# Designing a minibinder against a folate pathway kinase

The target is 2-amino-4-hydroxy-6-hydroxymethyldihydropteridine diphosphokinase, an enzyme of folate biosynthesis. The site comprises an exposed strand edge, neighbouring helix and loop residues, and the C-terminal tail.

Target sequence: MALISASIGSNIDREHHVRTCLDALASTFGSLAVSRVFESEPVGFEDGRNFFNLVVAFESDWMVGELQAWCKRLEFANGRRKESPKFSPRTLDIDLLTVGDLIGEHDGVELPRGEILQHAFVLQPLAELLPEARHPRDGRTYGELWENFNAPDQRLWPVGFSWQPHAVR

Starting binder, 80 residues: METLAEILKEFPVLSVTVEDDGDDKYVILTDKESGIFFVFDEKEIESSFSFFSKNFKSFASEEYLIKKIFKALKKLLRRR

The two are predicted to dock like this:
């Protein structure tokens, strides 16, 4: 059993795709811890849709390759098959961040994910969930990493979000 | 034993939702101040308590509260 952390992002039908992702994670892995949902501005000058970003944590004994394949299948399921002229994009991103204390390439996946130390939209929600956990390579806690993170051009803010697995729809 | 409703009156920053979609029942515990939330499968309450107690600072610092909530949840879900 290892503690798994993953990053979730969506910039179209964001509430729907995040809810679908959380439903799938809960159905497959059971108990989840879920950060606040943050909204972040896209990089660049052009109008782009803002993202929802969050981090989840759960326990699993699955191999890295199995976890990665599951994430990829979920992304494709939420992107739908090509119906390309309208709204059939792959708008759900789910990325493994850590698998226990693994370091390096495992089943084609680099761990811990480099973006943890590079992007506020990954680090802030991760530090919120697991402030006492240590980055496997850096050795500092995520709380410490966030306190010392200095990227004023990476703006994000928490938003209201509710999730109920019940099929109310 | 205190009911879940009685426990939650003591801790107004927490909310609990129990959902039943016919096949599965989920419990969502939300910390309204932080926005962090925790999802349990009803069949996995004991392992859920262990997972959250082991891995999350807020659980570790408020263990007796979380224990009361999990005990009340076990009773609630068993009584359906």
């Amino acid at each position: 059993m290892a503690l798994i952390s993953a990053s979730i992002g969506s910039n179209i039908d964001r509430e729907h795709h995040v809810r679908t992702c959380l439903d799938a994670l809960a159905s497959t892995f059971g108990s989840l811890a879920v950060s606040r949902v943050f909204e972040s501005e896209p990089v660049g000058f052009e109008d782009g849709r803002n993202f929802f970003n969050l981090v989840v944590a759960f326990e699993s004994d699955w191999m890295v390759g199995e976890l990665q394949a599951w994430c990829k299948r979920l992304e494709f399921a939420n992107g739908r098959r090509k119906e390309s002229p309208k709204f059939s994009p792959r708008t759900l991103d789910i990325d493994l961040l850590t698998v226990g204390d693994l370091i390096g390439e495992h089943d084609g996946v680099e761990l811990p994910r480099g973006e943890i130390l590079q992007h506020a939209f990954v680090l802030q929600p991760l530090a919120e969930l697991l402030p006492e956990a240590r980055h496997p390579r850096d050795g500092r806690t995520y709380g410490e990493l966030w306190e010392n993170f200095n990227a004023p051009d990476q703006r994000l803010w928490p938003v209201g979000f509710s999730w109920q697995p019940h099929a109310v729809r | 034993m205190e009911t879940l409703a009685e426990i939650l009156k003591e801790f107004p920053v927490l909310s609990v939702t129990v959902e039943d979609d016919g096949d599965d029942k989920y419990v969502i515990l939300t910390d309204k101040e932080s926005g962090i939330f925790f999802v349990f499968d009803e069949k996995e309450i004991e392992s859920s308590f262990s997972f959250f107690s082991k891995n999350f600072k807020s659980f570790a610092s408020e263990e007796y509260l979380i224990k009361k909530i999990f005990k009340a949840l076990k009773k609630l879900l068993r009584r359906r």

Initially, the binder's third strand pairs with the target, with backbone hydrogen bonds from binder Phe37 and Val39 to target Val34 and Leu32, respectively. Every structure and binding effect described here is a computational prediction rather than a measurement. Each variant changes the current lead, the best binder design so far.

## 1. Phe38Val and Phe52Trp

Binder Phe38, in the third strand, rests on target Ala33, while Phe52, in the second helix, has no steady target contact. What happens when the first shrinks and the second grows?

Predicted binding is weaker, and the binder cannot be placed reliably. Lost packing or crowding by tryptophan could be responsible, but the changes are not tested separately.

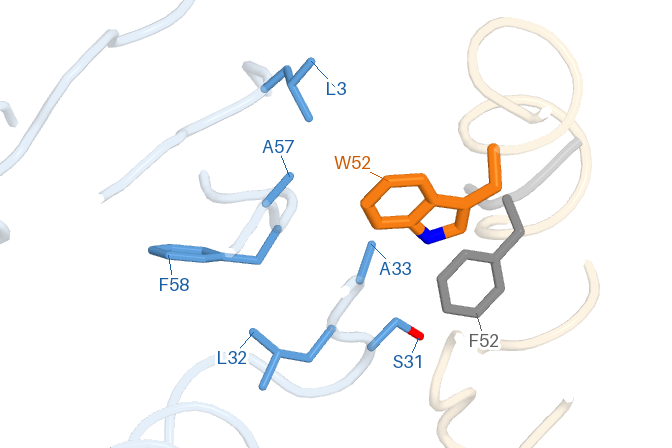
Phe52Trp near target Leu3, Ala33 and Ala57, with the old side chain gray, the new one orange and target residues blue. Here and below, any dashes link polar atoms that lie close in one sampled model; a bond that most other predictions lack is treated as absent in the text.

## 2. Tyr26Met and Phe51Lys

Binder Tyr26, in the second strand, lies against target Pro165. Phe51, in the second helix, covers target Ser31, Leu32, Phe58 and Glu59. How do flexible chains compare with these rings?

This variant is a poorer predicted binder, with no dependable arrangement on the target. Either ring may supply packing that its replacement cannot.

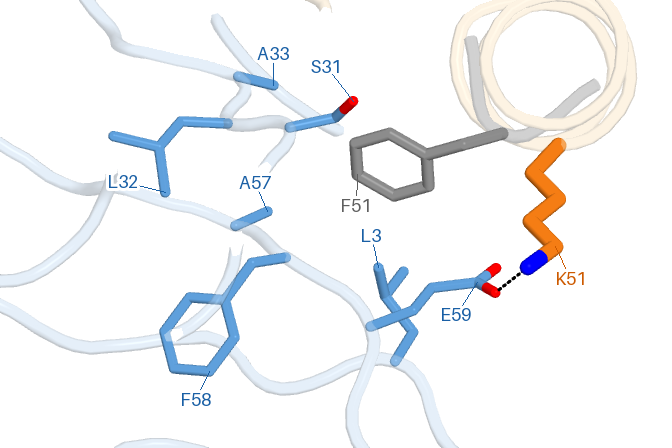
Phe51Lys beside target Ser31, Leu32, Phe58 and Glu59.

## 3. Arg78Lys

Arg78, in a loop near the binder's end, makes no lasting target contact. Does a different positive side chain matter?

Predicted affinity is essentially unchanged, so the starting design remains the current lead. Lysine also lacks a target partner, and keeping the charge probably disturbs little.

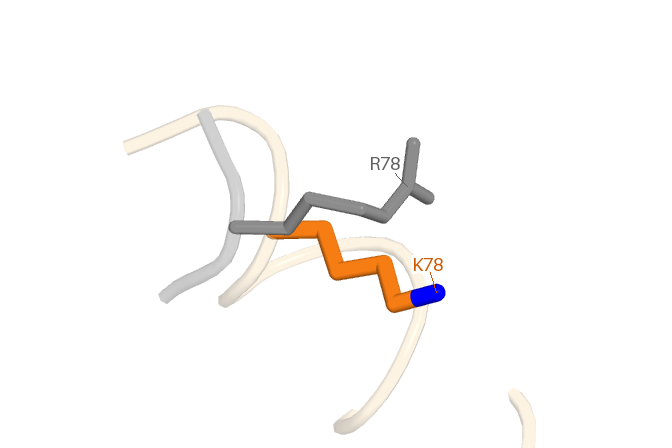
Arg78Lys, with no target residue close enough to draw.

## 4. Leu29Ile

Leu29, in the binder's second strand, has no steady contact with the target either. What does moving its side-chain branch do?

The predicted effect is positive, and this becomes the current lead. Ile29 gains no contact that would explain it. Beta-branched residues favor strands, so isoleucine may steady the binder's sheet.

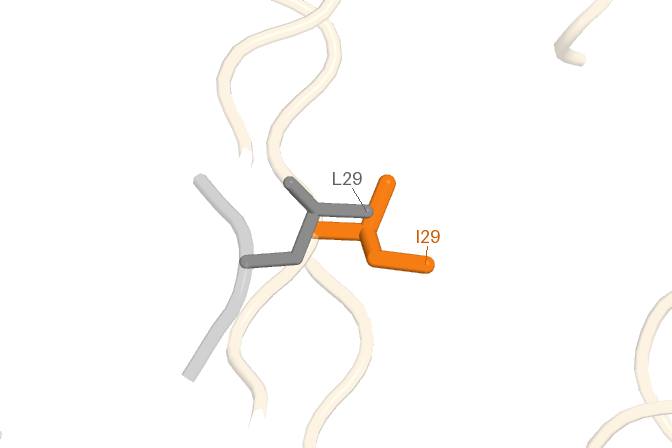
Leu29Ile, with no target residue within drawing range.

## 5. Phe51Leu

In the current lead, binder Phe51 touches target Leu3, Ser31, Phe58 and Glu59. How does a smaller hydrophobic residue fare?

Predicted affinity falls sharply, and no reliable complex emerges. Hydrophobicity alone seems insufficient; the patch probably needs the ring's reach and flat face.

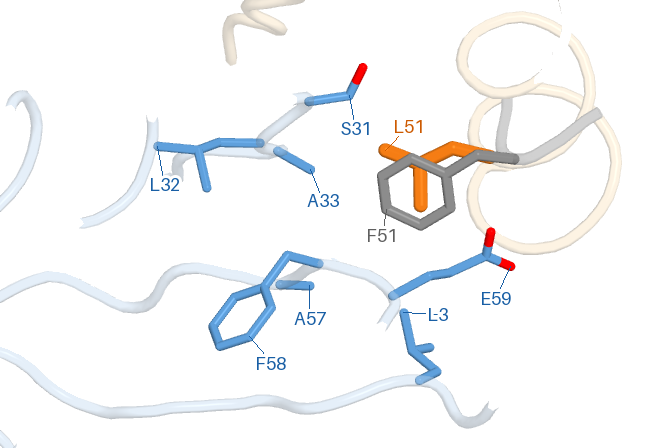
Phe51Leu among target Leu3, Ser31, Phe58 and Glu59.

## 6. Ser34Ala and Phe37Tyr

Binder loop residue Ser34 has a backbone hydrogen bond with target Arg36. Binder Phe37 pairs with target Val34 and leans on both it and Trp163. What follows from removing one hydroxyl and adding another?

The result is a better predicted binder, and both changes carry forward. Ala34 only grazes target Arg36 and Glu128, while Tyr37 keeps the old ring's contacts. These contacts do not explain the gain, and this variant alone cannot assign credit.

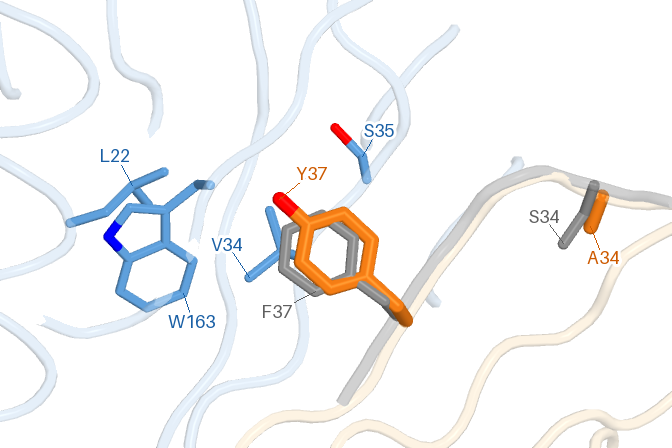
Phe37Tyr and Ser34Ala, with target Leu22, Val34, Ser35 and Trp163.

## 7. Tyr26Arg

Binder Tyr26 still sits against target Pro165. What if a long, charged chain takes its place?

The variant is less likely to bind, by the model. Arg26 still meets Pro165. Elsewhere, binder Lys57 gains contact with target Glu132, and binder Asn55 loses a hydrogen bond to target Glu59. An aromatic face probably suits proline better, though the lost bond may contribute.

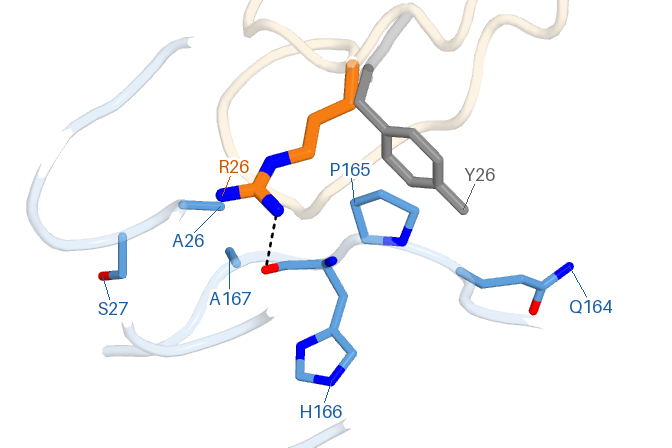
Tyr26Arg alongside target Gln164, Pro165, His166 and Ala167.

## 8. Phe51Lys

Binder Phe51 lies among target Leu3, Ser31, Phe58 and Glu59. What does lysine do here as the only change?

Predicted binding is far weaker, with no trustworthy placement of the binder. Lysine could in principle pair with Glu59, but its result matches leucine's, suggesting that losing the ring is the main cost.

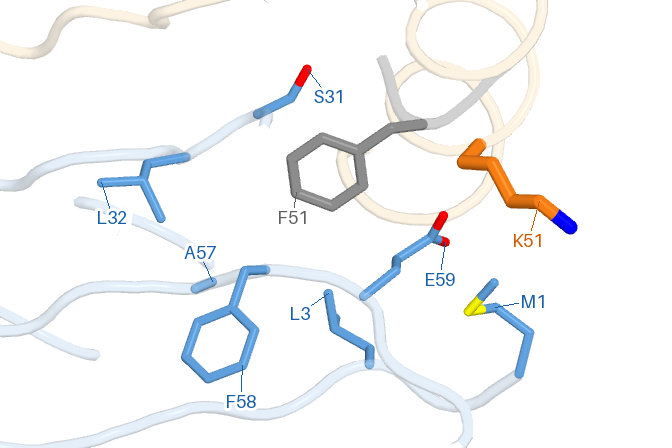
Phe51Lys with target Leu3, Ser31, Phe58 and Glu59.

## 9. Tyr37Phe

Binder Tyr37 pairs with target Val34 and contacts Trp163. What happens if phenylalanine returns while binder Ala34 stays?

The predicted effect is strongly negative, and the binder's position becomes uncertain. This isolates the hydroxyl as important alongside Ala34, perhaps because it suits a partly exposed edge of the patch. Phenylalanine does dock in designs with Ser34, so the need appears to depend on that loop.

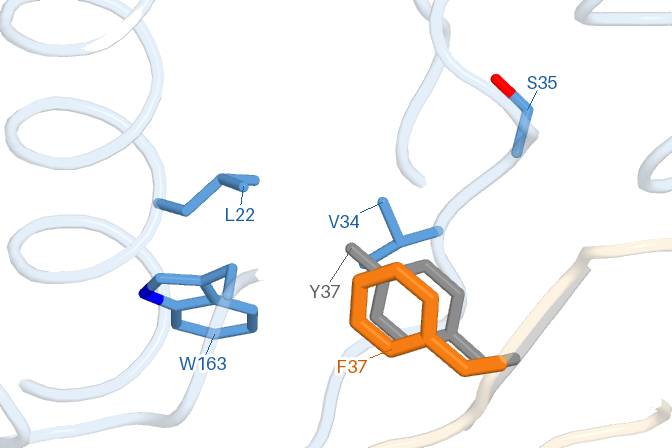
Tyr37Phe next to target Val34 and Trp163.

## 10. Tyr37Leu

The ring of binder Tyr37 rests on target Val34 and Trp163. How does an aliphatic replacement compare?

It gives a much poorer predicted binder, without a well-defined complex. Leucine lacks both ring and hydroxyl, and probably cannot cover this surface as tyrosine does.

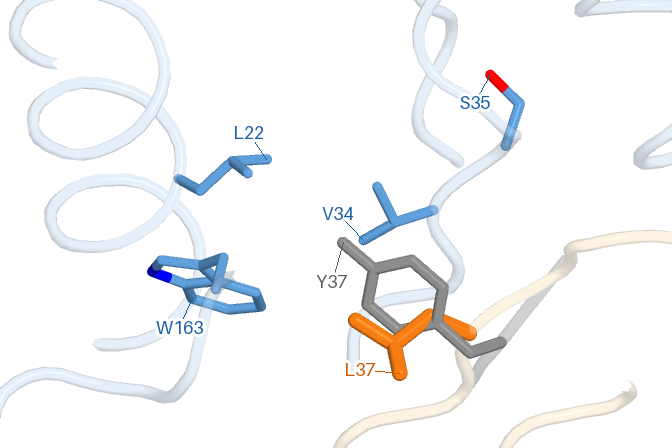
Tyr37Leu near target Leu22, Val34 and Trp163.

## 11. Asp21Lys

Asp21, in the binder's first strand, only brushes target Pro165, His166 and Ala167. What comes of reversing its charge?

Predicted affinity rises, making this the current lead. Lys21 forms a hydrogen bond to target Gln164. Its greater length and donor group likely let it engage the tail where aspartate falls short.

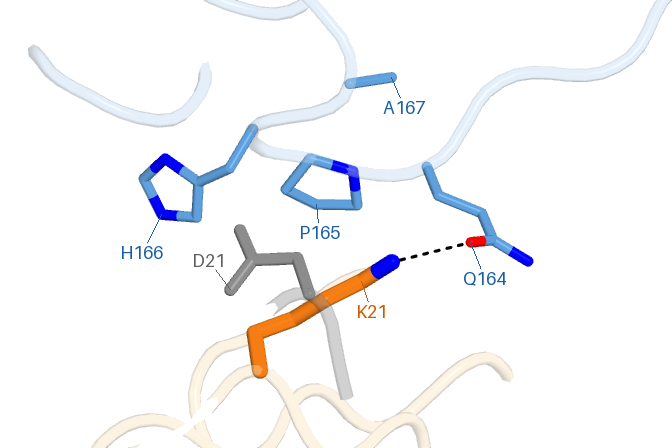
Asp21Lys beside target Gln164, Pro165, His166 and Ala167.

## 12. Ile36Pro

Ile36, in the binder's third strand, nestles against target Ser35 and Leu129. What does proline do here?

By the model, this variant is much less likely to bind, and its docking is unresolved. Proline has less reach and no backbone amide hydrogen, so it may reduce packing and strain the pairing strand.

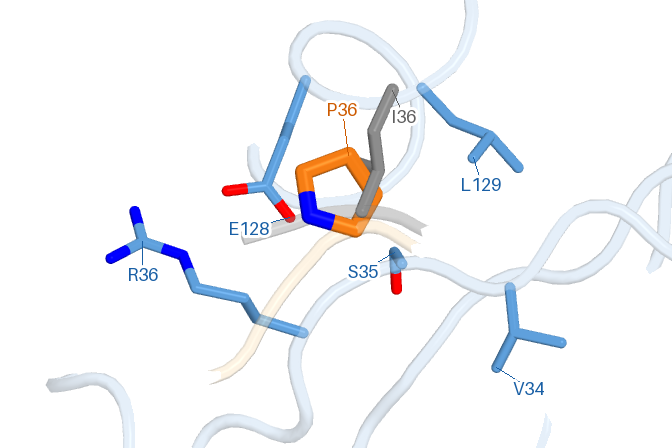
Ile36Pro with target Ser35, Glu128 and Leu129.

## 13. Ala34Thr and Lys54Arg

Binder Ala34 lightly touches target Arg36 and Glu128, while Lys54, in the second helix, forms a salt bridge with target Glu59. How do threonine and arginine perform?

Predicted binding is stronger, and both changes enter the current lead. Thr34 restores the backbone hydrogen bond with Arg36, and Arg54 keeps the salt bridge. Binder Asp24 also gains a salt bridge with target Arg169, and binder Ile36 reaches target Glu128. A better-seated loop or arginine's broader charged group may help, but neither change is isolated.

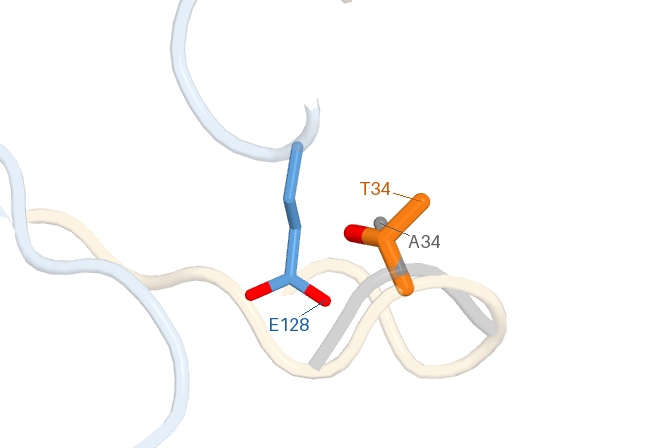
Ala34Thr near target Glu128.

## 14. Ile36Pro and Leu77Ile

Binder Ile36 now contacts target Ser35, Glu128 and Leu129. Leu77, in the binder's third helix, has no steady target partner. What does this pair of changes do?

The predicted effect is negative. A complex is modelled this time, but Pro36 retains only Glu128, and Ile77 has no lasting contact. Binder Phe38 gains target Ser31 and Leu32, while binder Asp24 loses its bridge to target Arg169. Reduced packing by proline would fit both variants containing it, although Ile77's part is unknown.

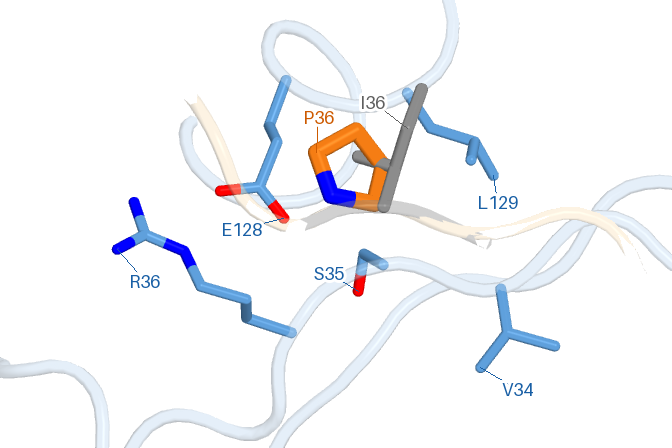
Ile36Pro beside target Ser35, Arg36, Glu128 and Leu129.

## 15. Ile36Leu and Asn55Phe

Binder Ile36 meets target Ser35, Glu128 and Leu129. Asn55, in the second helix, touches target Leu3 and hydrogen-bonds to Glu59. What happens with an isomer at one position and a ring at the other?

Predicted affinity falls steeply. Leu36 keeps the same partners, while Phe55 trades asparagine's for target Ala33, Ala57, Leu129 and Leu130. Binder Phe38 adds target Ser31 and Leu32, and binder Phe51 also reaches Leu32. The lost hydrogen bond or leucine's lower strand preference may outweigh the extra packing; the two changes cannot be separated.

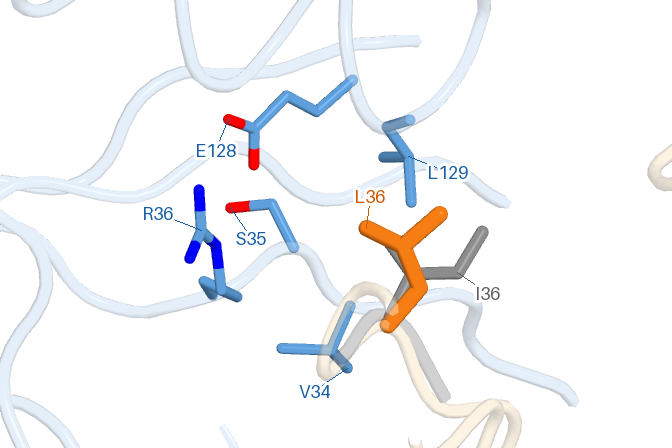
Ile36Leu among target Ser35, Glu128 and Leu129.

## What this target wants from a binder

The best design is variant 13, a far better predicted binder than the start, with a confidently modelled interface. It carries Asp21Lys, Leu29Ile, Ser34Thr, Phe37Tyr and Lys54Arg.

Final sequence: METLAEILKEFPVLSVTVEDKGDDKYVIITDKETGIYFVFDEKEIESSFSFFSRNFKSFASEEYLIKKIFKALKKLLRRR

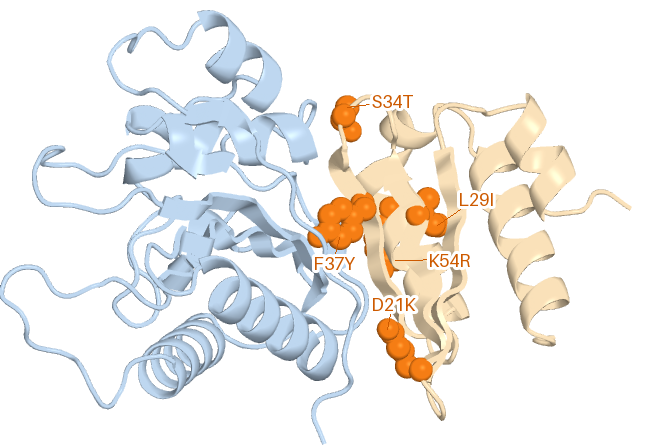
The final complex, with the target pale blue, the binder pale orange and side chains that differ from the start as orange spheres.

The predictions favor a binder strand that pairs through positions 37 and 39 with target Val34 and Leu32, flanked by aromatic packing. Binder Tyr37 lies on target Val34 and Trp163, binder Phe51 covers the patch around target Phe58, and binder Tyr26 meets target Pro165. Isoleucine is favored at binder position 36, against target Glu128 and Leu129, and at position 29, which has no steady target contact.

Around this core, the predictions favor polar partners, most clearly binder Lys21 for target Gln164. The best design also links binder Thr34 to target Arg36, binder Asp24 to target Arg169, and binder Arg54 and Asn55 to target Glu59, though their individual contributions are untested.

The predictions disfavor replacing the rings at binder positions 26, 37 and 51 with non-aromatic chains, combining Phe37 with Ala34, placing proline at 36, or introducing Leu36 with Phe55 or Val38 with Trp52. Extra hydrophobic contact does not by itself make a better predicted binder.